# Mutating a nanobody against sporulation protein YqfC

The target was sporulation protein YqfC from Eubacteriales, possibly a single domain of it. Its binding site comprised a strand from Lys37 to Tyr42, strand residues Thr50, Ile65 and Leu68, and loop residues Phe36, Asp69, Asp70 and Asp71.

Target sequence: MNKAETARSLGLPKDVVFGMPVINITGDMQVVVQNFKSIVSYETTEVRLTTKKGCVGIKGKCLEIEYLDDDQIQIKGIICLVEYENHNRQK

Starting nanobody: QVQLVESGGGLVQPGGRLRLSCAASGFVSSIRFMQWYRQSPGTERELVAAIRISSGTTDYGDSVKGRFTISRDNAKTTVYLEMNSLKPEDTATYYCSAITSYGLYWGRGTQVTVSS

In silico complex, binder last:
Amino acid sequence: MNKAETARSLGLPKDVVFGMPVINITGDMQVVVQNFKSIVSYETTEVRLTTKKGCVGIKGKCLEIEYLDDDQIQIKGIICLVEYENHNRQK
Amino acid sequence: QVQLVESGGGLVQPGGRLRLSCAASGFVSSIRFMQWYRQSPGTERELVAAIRISSGTTDYGDSVKGRFTISRDNAKTTVYLEMNSLKPEDTATYYCSAITSYGLYWGRGTQVTVSS
């Protein structure tokens, strides 16, 4: 299914589907990222994800993947920082 | 655990083609994603392509979109990277990687050099 068909079937604007990771943070216990492309690193202190908007870094302690499917990743642990990394890298 | 072996790298002229392979062994049933990253000296590792092993859904890095294609074999233990219209800036070490709920695994890499 192409991105336009996906946006239509879910009732989402094309910009949300094509470009936007959706990050949900529950307290300091869980981060859910939707629309990620891949995982760059996975350590107990840091998970880094590749998205259309660059790399998203999640830093903390005892980080683990709680759930992973095609479209979302759920990370549990002690969450200290969620950031968009290095936006000014080469284009 | 998961072991990954890349193959297919080499020297090719600009405009040329290469096909990389990555064979997974070990606990292959735990693999959710397989992916290709690349790295040139002095740069950060860059996403090339990723494939969801069960569904076959793919994602690509912006710099290779439309030129490279990731795919998987029927057994879902080997992934391929078809590289077309190669440019000198595609020169890098290409790393295969597998993602499970328990870990992120990397191969040793294979060199691709695009040069006249």

All structures and binding outcomes were predicted, and none was checked by experiment. Numbering is sequential along each chain and follows no antibody scheme. Mutations were always in the nanobody, and each design was built on and compared with the template, the best design so far.

## Serine 55 to asparagine, tyrosine 102 to methionine

When these mutations were applied, predicted binding weakened sharply. Ser55 in CDR2 had hydrogen-bonded to target Asp70, while Tyr102 in CDR3 had only grazed target Tyr42. The variant had no reliable pose, so its contacts could not be read.

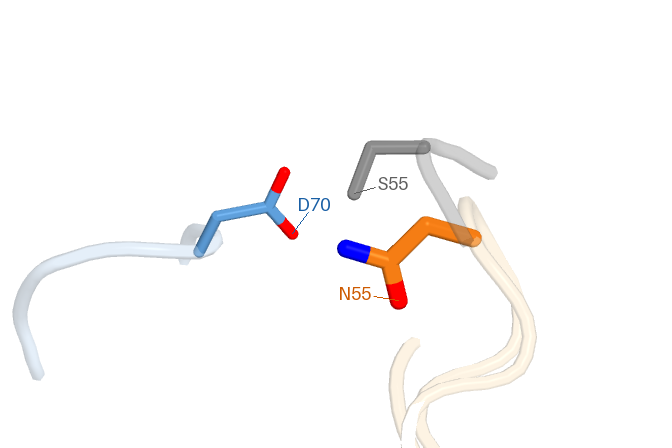
Serine 55 to asparagine near target Asp70, with the old side chain gray, the new one orange and target residues blue. Here and below, any dashes link polar atoms that lie close in one sampled model; the description keeps to bonds found in a majority of the models.

## Serine 55 to aspartate, tyrosine 102 to histidine

This design came out far behind the template, again without a dependable model. Aspartate would put a negative charge beside target Asp70, a plausible source of repulsion, although the histidine may also have contributed.

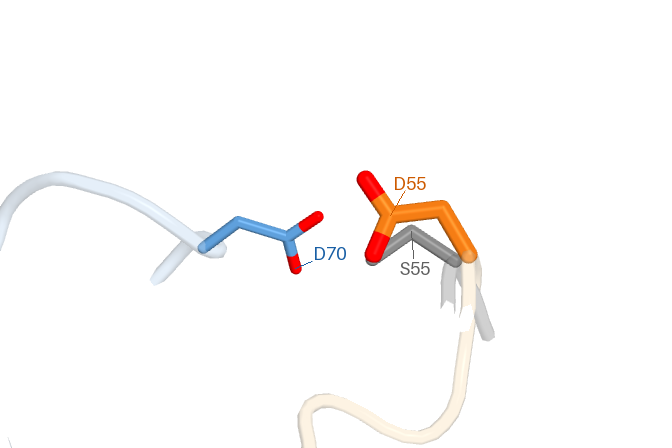
Serine 55 to aspartate near target Asp70, overlaid on the template's pose.

## Aspartate 59 to serine, tyrosine 102 to tryptophan

The variant's predicted affinity decreased greatly, and its placement was uncertain. Asp59 in CDR2 had rested against target Lys37, whose charge it complemented. Either losing that pairing or adding bulk at position 102 could have been responsible.

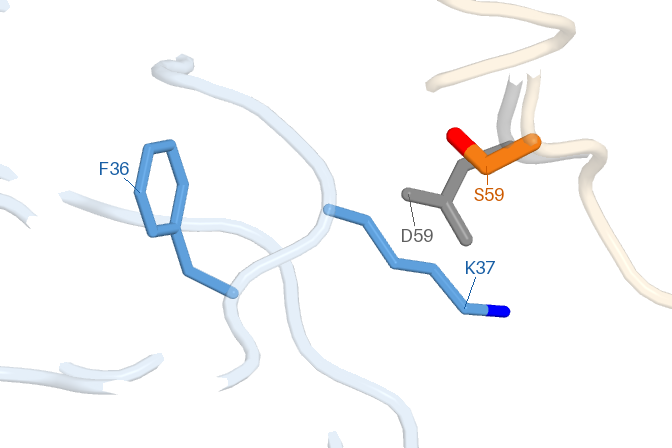
Aspartate 59 to serine near target Phe36 and Lys37, overlaid on the template's pose.

## Phenylalanine 33 to leucine, serine 101 to threonine

These mutations left modeled binding about the same. In CDR1, Phe33 had packed against target Phe36, Leu68 and Asp70, whereas leucine met Ile39. Ser101 had skimmed target Tyr42 and Ile65, while threonine made a backbone hydrogen bond to the former and packed against the latter. The framework lost its contacts with target Thr50, so gains and losses may have canceled. The template was kept.

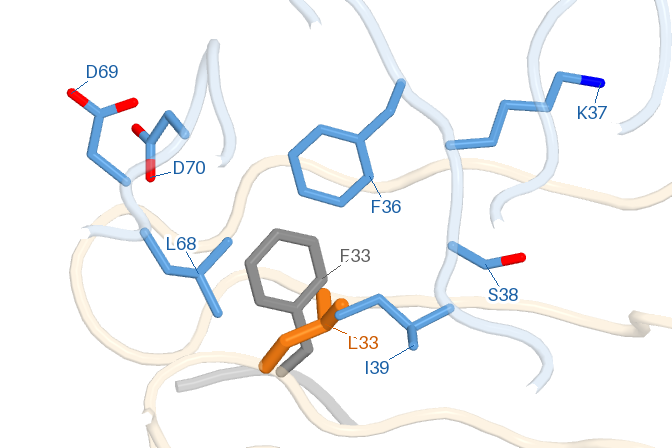
Phenylalanine 33 to leucine amid target Phe36, Ile39, Leu68 and Asp70.

## Phenylalanine 33 to asparagine, isoleucine 99 to methionine

In the model, this pair appeared to impair binding severely, leaving no credible pose. Polar asparagine probably suited the hydrophobic target Phe36 and Leu68 poorly, and flexible methionine may not have reproduced the fit of Ile99 against target Ile39.

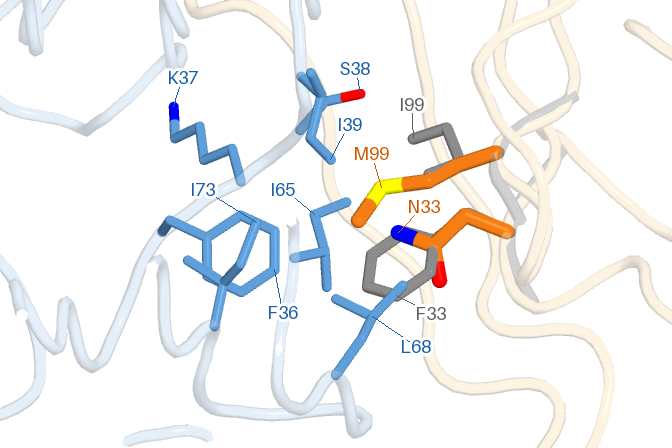
Phenylalanine 33 to asparagine and isoleucine 99 to methionine near target Phe36, Ile39 and Leu68, overlaid on the template's pose.

## Isoleucine 99 to valine, serine 101 to threonine

With these mutations, predicted binding strengthened. Valine, branched like isoleucine but smaller, still packed against target Ile39. Thr101 again engaged target Tyr42 and Ile65, its extra methyl group plausibly helping the packing. Framework Tyr37 replaced nanobody Gln35 in hydrogen-bonding to target Ser38. Neither mutation was tested alone, and both entered the template.

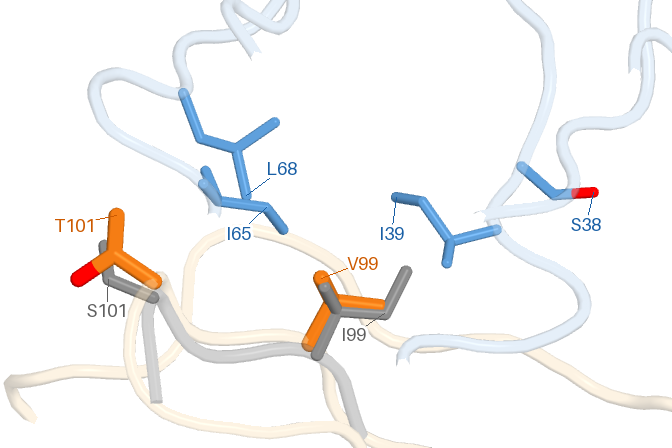
Isoleucine 99 to valine and serine 101 to threonine near target Ile39 and Ile65.

## Glutamine 35 to valine, serine 55 to threonine

This design was predicted to fall far behind the template and had no trustworthy pose. Gln35 had lain against target Ser38 and hydrogen-bonded to the Ile39 backbone, which a valine side chain cannot do. Threonine kept a hydroxyl at position 55, but its branch may have fitted poorly beside target Asp70.

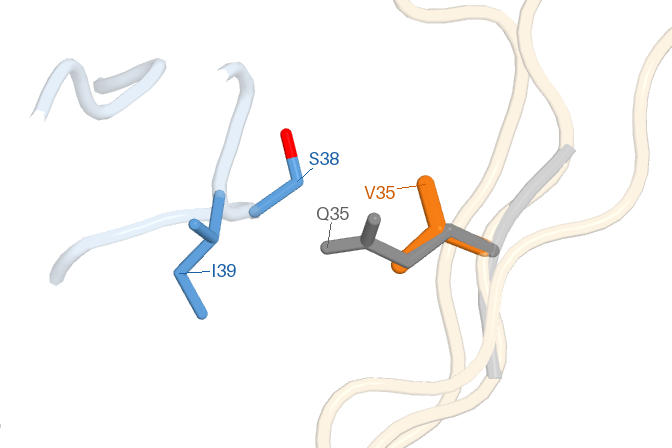
Glutamine 35 to valine near target Ser38 and Ile39, overlaid on the template's pose.

## Threonine 57 to lysine, tyrosine 102 to alanine

The variant's computed affinity increased. Thr57 in CDR2 had made no lasting contact, but the long, positive lysine formed a salt bridge with target Asp71. Alanine brushed target Tyr42 just as tyrosine had. The salt bridge was the likelier explanation, though it was not isolated, and both mutations were carried forward.

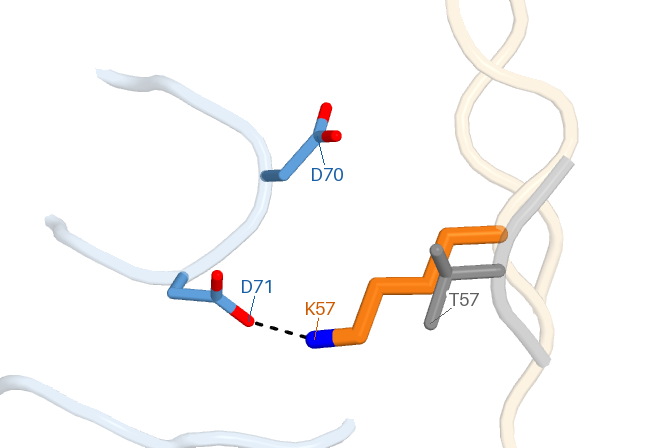
Threonine 57 to lysine near target Asp70 and Asp71.

## Arginine 32 to lysine, phenylalanine 33 to leucine

These mutations improved predicted binding. Lys32 kept arginine's packing against target Leu68 but lost its hydrogen bond to that backbone, and Leu33 made only glancing contacts. A salt bridge from framework Glu44 to target Arg48 also disappeared. However, Gln35 gained packing against target Ser38 and Ile39, as did Arg52 against target Phe36. Smaller CDR1 side chains may have let these residues settle closer. This design became the template.

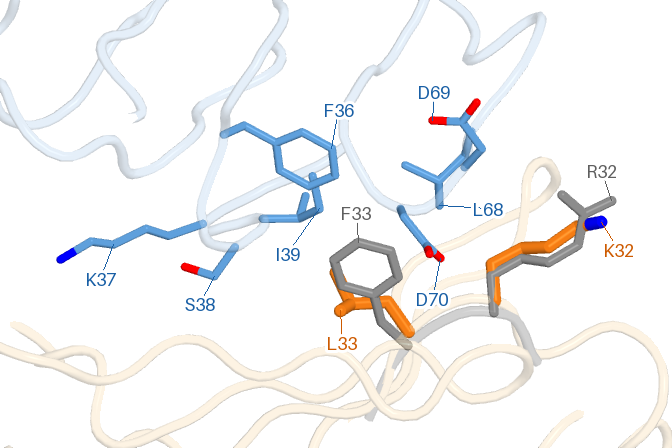
Arginine 32 to lysine and phenylalanine 33 to leucine near target Phe36, Ile39 and Leu68.

## Arginine 52 to asparagine, threonine 100 to methionine

In the model, this pair greatly impaired binding. Arg52 in CDR2 had hydrogen-bonded to the backbones of target Phe36, Lys37 and Asp70, whereas the shorter asparagine reached only Asp70. Position 100 remained in marginal contact with target Tyr42 and Ile65, pointing to the lost arginine as the probable cause.

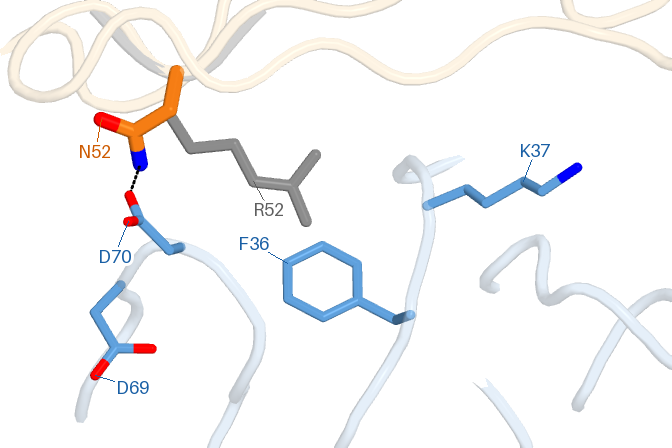
Arginine 52 to asparagine near target Phe36, Lys37 and Asp70.

## Arginine 52 to serine, aspartate 59 to serine

When these mutations were applied, predicted binding weakened. Ser52 touched target Asp70 but made none of arginine's hydrogen bonds. Ser59 still packed against target Lys37, though without a complementary charge. New contact between Val99 and target Leu68 evidently did not compensate.

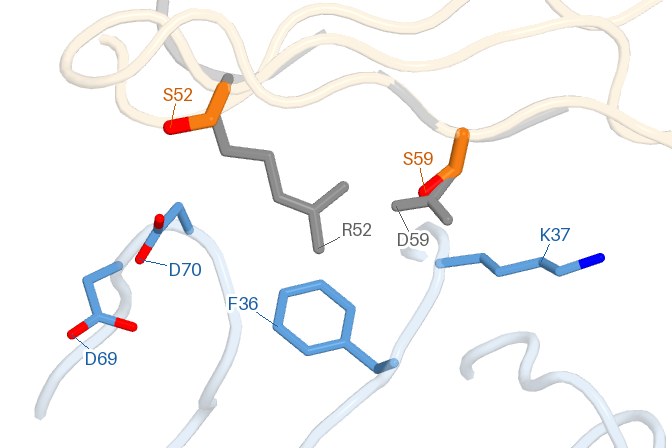
Arginine 52 to serine and aspartate 59 to serine near target Phe36, Lys37 and Asp70.

## Leucine 33 to tyrosine, lysine 57 to tyrosine

This design ranked far behind the template in prediction. Tyr33 packed against target Phe36, Ile39 and Leu68 and hydrogen-bonded to the Asp69 and Asp70 backbones. Yet Tyr57 lost the salt bridge to target Asp71, and Arg52 no longer packed against target Phe36. Those losses apparently outweighed the added contacts.

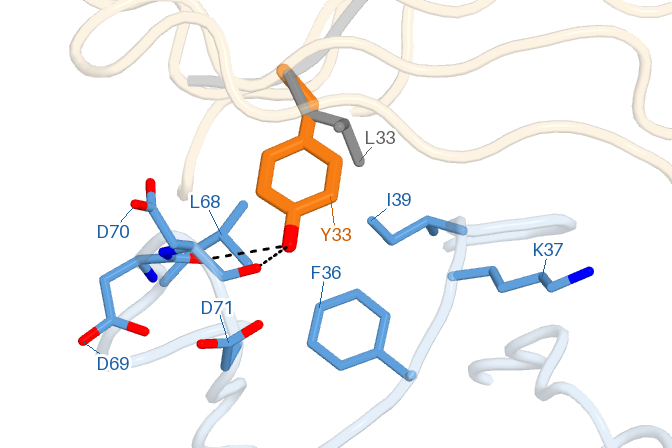
Leucine 33 to tyrosine amid target Phe36, Ile39, Leu68, Asp69 and Asp70.

## Glutamine 35 to isoleucine, lysine 57 to tyrosine

The variant's predicted affinity fell steeply, and no reliable complex emerged. Isoleucine could not supply glutamine's hydrogen bond to target Ile39, nor could tyrosine form a salt bridge with target Asp71. Either loss may have mattered.

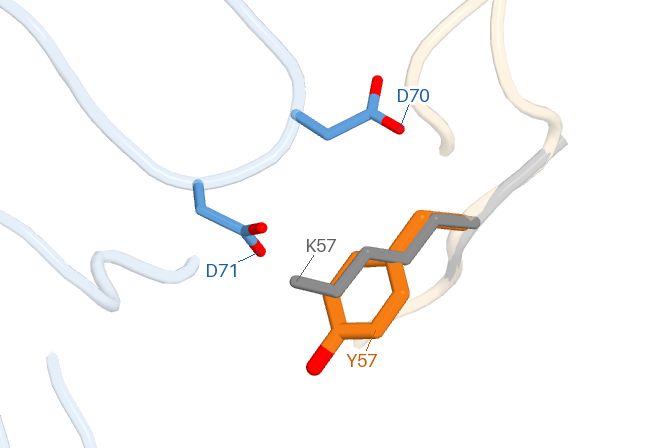
Lysine 57 to tyrosine near target Asp70 and Asp71, overlaid on the template's pose.

## Leucine 33 to tyrosine, leucine 104 to asparagine

These mutations badly compromised modeled binding and left the pose unresolved. Leu104 in CDR3 had packed against target Ser41 and Tyr42, and asparagine offered less nonpolar surface for that role. Tyr33 may also have crowded its neighbors.

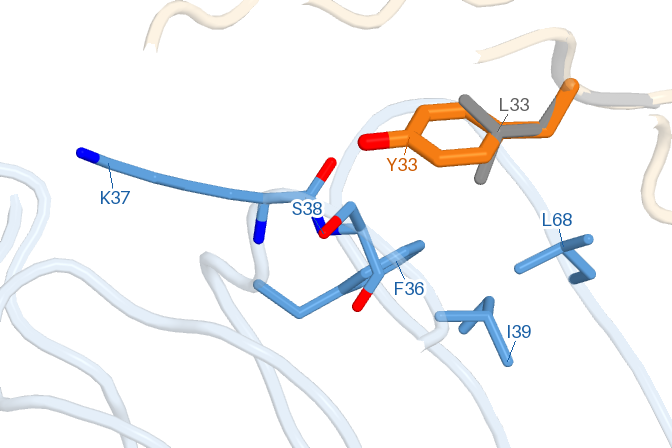
Leucine 33 to tyrosine near target Phe36, Ile39 and Leu68, overlaid on the template's pose.

## Threonine 100 to phenylalanine, leucine 104 to tyrosine

In the model, this pair appeared to impair binding. Tyr104 kept leucine's packing and added a hydrogen bond to target Glu43, while Phe100 remained peripheral. The contacts did not explain the decline.

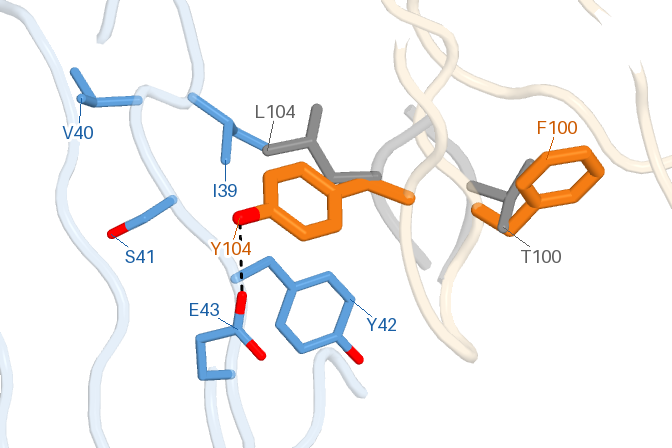
Threonine 100 to phenylalanine and leucine 104 to tyrosine near target Ser41, Tyr42 and Glu43.

## Arginine 52 to lysine, valine 99 to arginine

With these mutations, predicted binding weakened greatly and the nanobody shifted. Lys52 kept backbone hydrogen bonds to target Phe36 and Asp70 but lost the one to Lys37. Arg99 gave up valine's packing against target Ile39, and framework Tyr37 lost contact with target Ser38 and Val40. A large charged residue probably suited the hydrophobic surface near position 99 poorly.

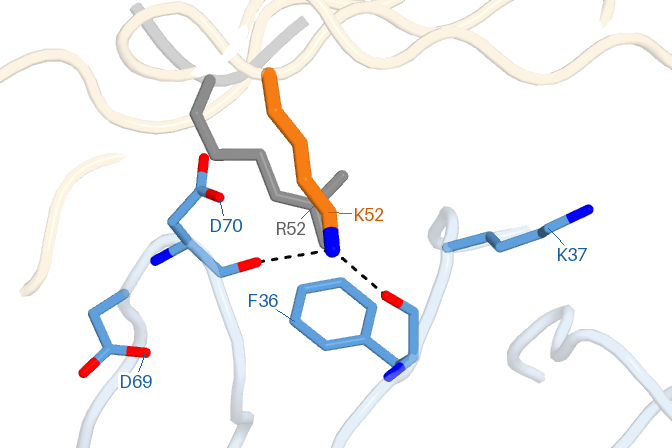
Arginine 52 to lysine near target Phe36, Lys37 and Asp70.

## Threonine 100 to serine, alanine 102 to serine

This design came out about level with the template in prediction and was not adopted. Both positions still only skirted target Tyr42, suggesting that these small exchanges at the rim mattered little.

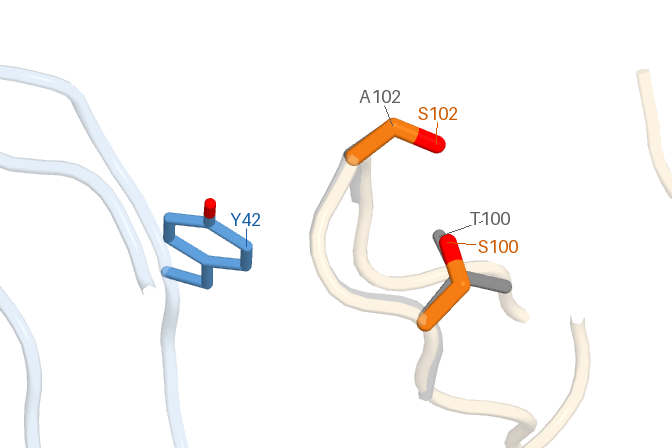
Threonine 100 to serine and alanine 102 to serine near target Tyr42.

## The final design and the target's preferences

The best design carried Lys32, Leu33, Lys57, Val99, Thr101 and Ala102. It was predicted to bind far better than the starting nanobody, with a confidently modeled interface.

Final nanobody: QVQLVESGGGLVQPGGRLRLSCAASGFVSSIKLMQWYRQSPGTERELVAAIRISSGKTDYGDSVKGRFTISRDNAKTTVYLEMNSLKPEDTATYYCSAVTTAGLYWGRGTQVTVSS

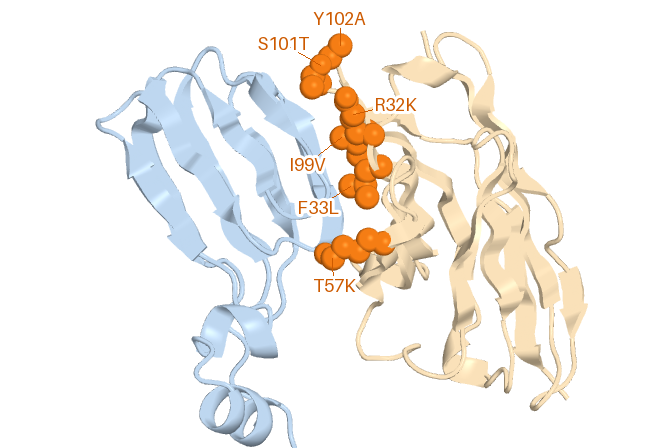
The final complex, with the target pale blue, the nanobody pale orange and the mutated side chains as orange spheres.

Along the target's Lys37 to Tyr42 strand, the predictions favored hydrogen bonds from nanobody Gln35 and Tyr37 and packing from Leu47, Val99 and Leu104. Target Lys37 was met by acidic Asp59 and Asp62 and the backbone of Tyr60. At the target's acidic loop, the preferred partners were Arg52 for its reach to several backbone groups, a small hydroxyl at position 55 for Asp70, and lysine at 57 for Asp71. Lys32 and Thr101 covered target Leu68 and Ile65, while moderately sized leucine served at position 33 and small residues sufficed at 100 and 102.

The predictions argued against replacing Arg52, Ser55 or Lys57, making position 35 hydrophobic, placing a charge at 99, or putting asparagine or tyrosine at 33 or 104. Because mutations came in pairs, these individual preferences remained inferences, and added contacts alone did not ensure better predicted binding.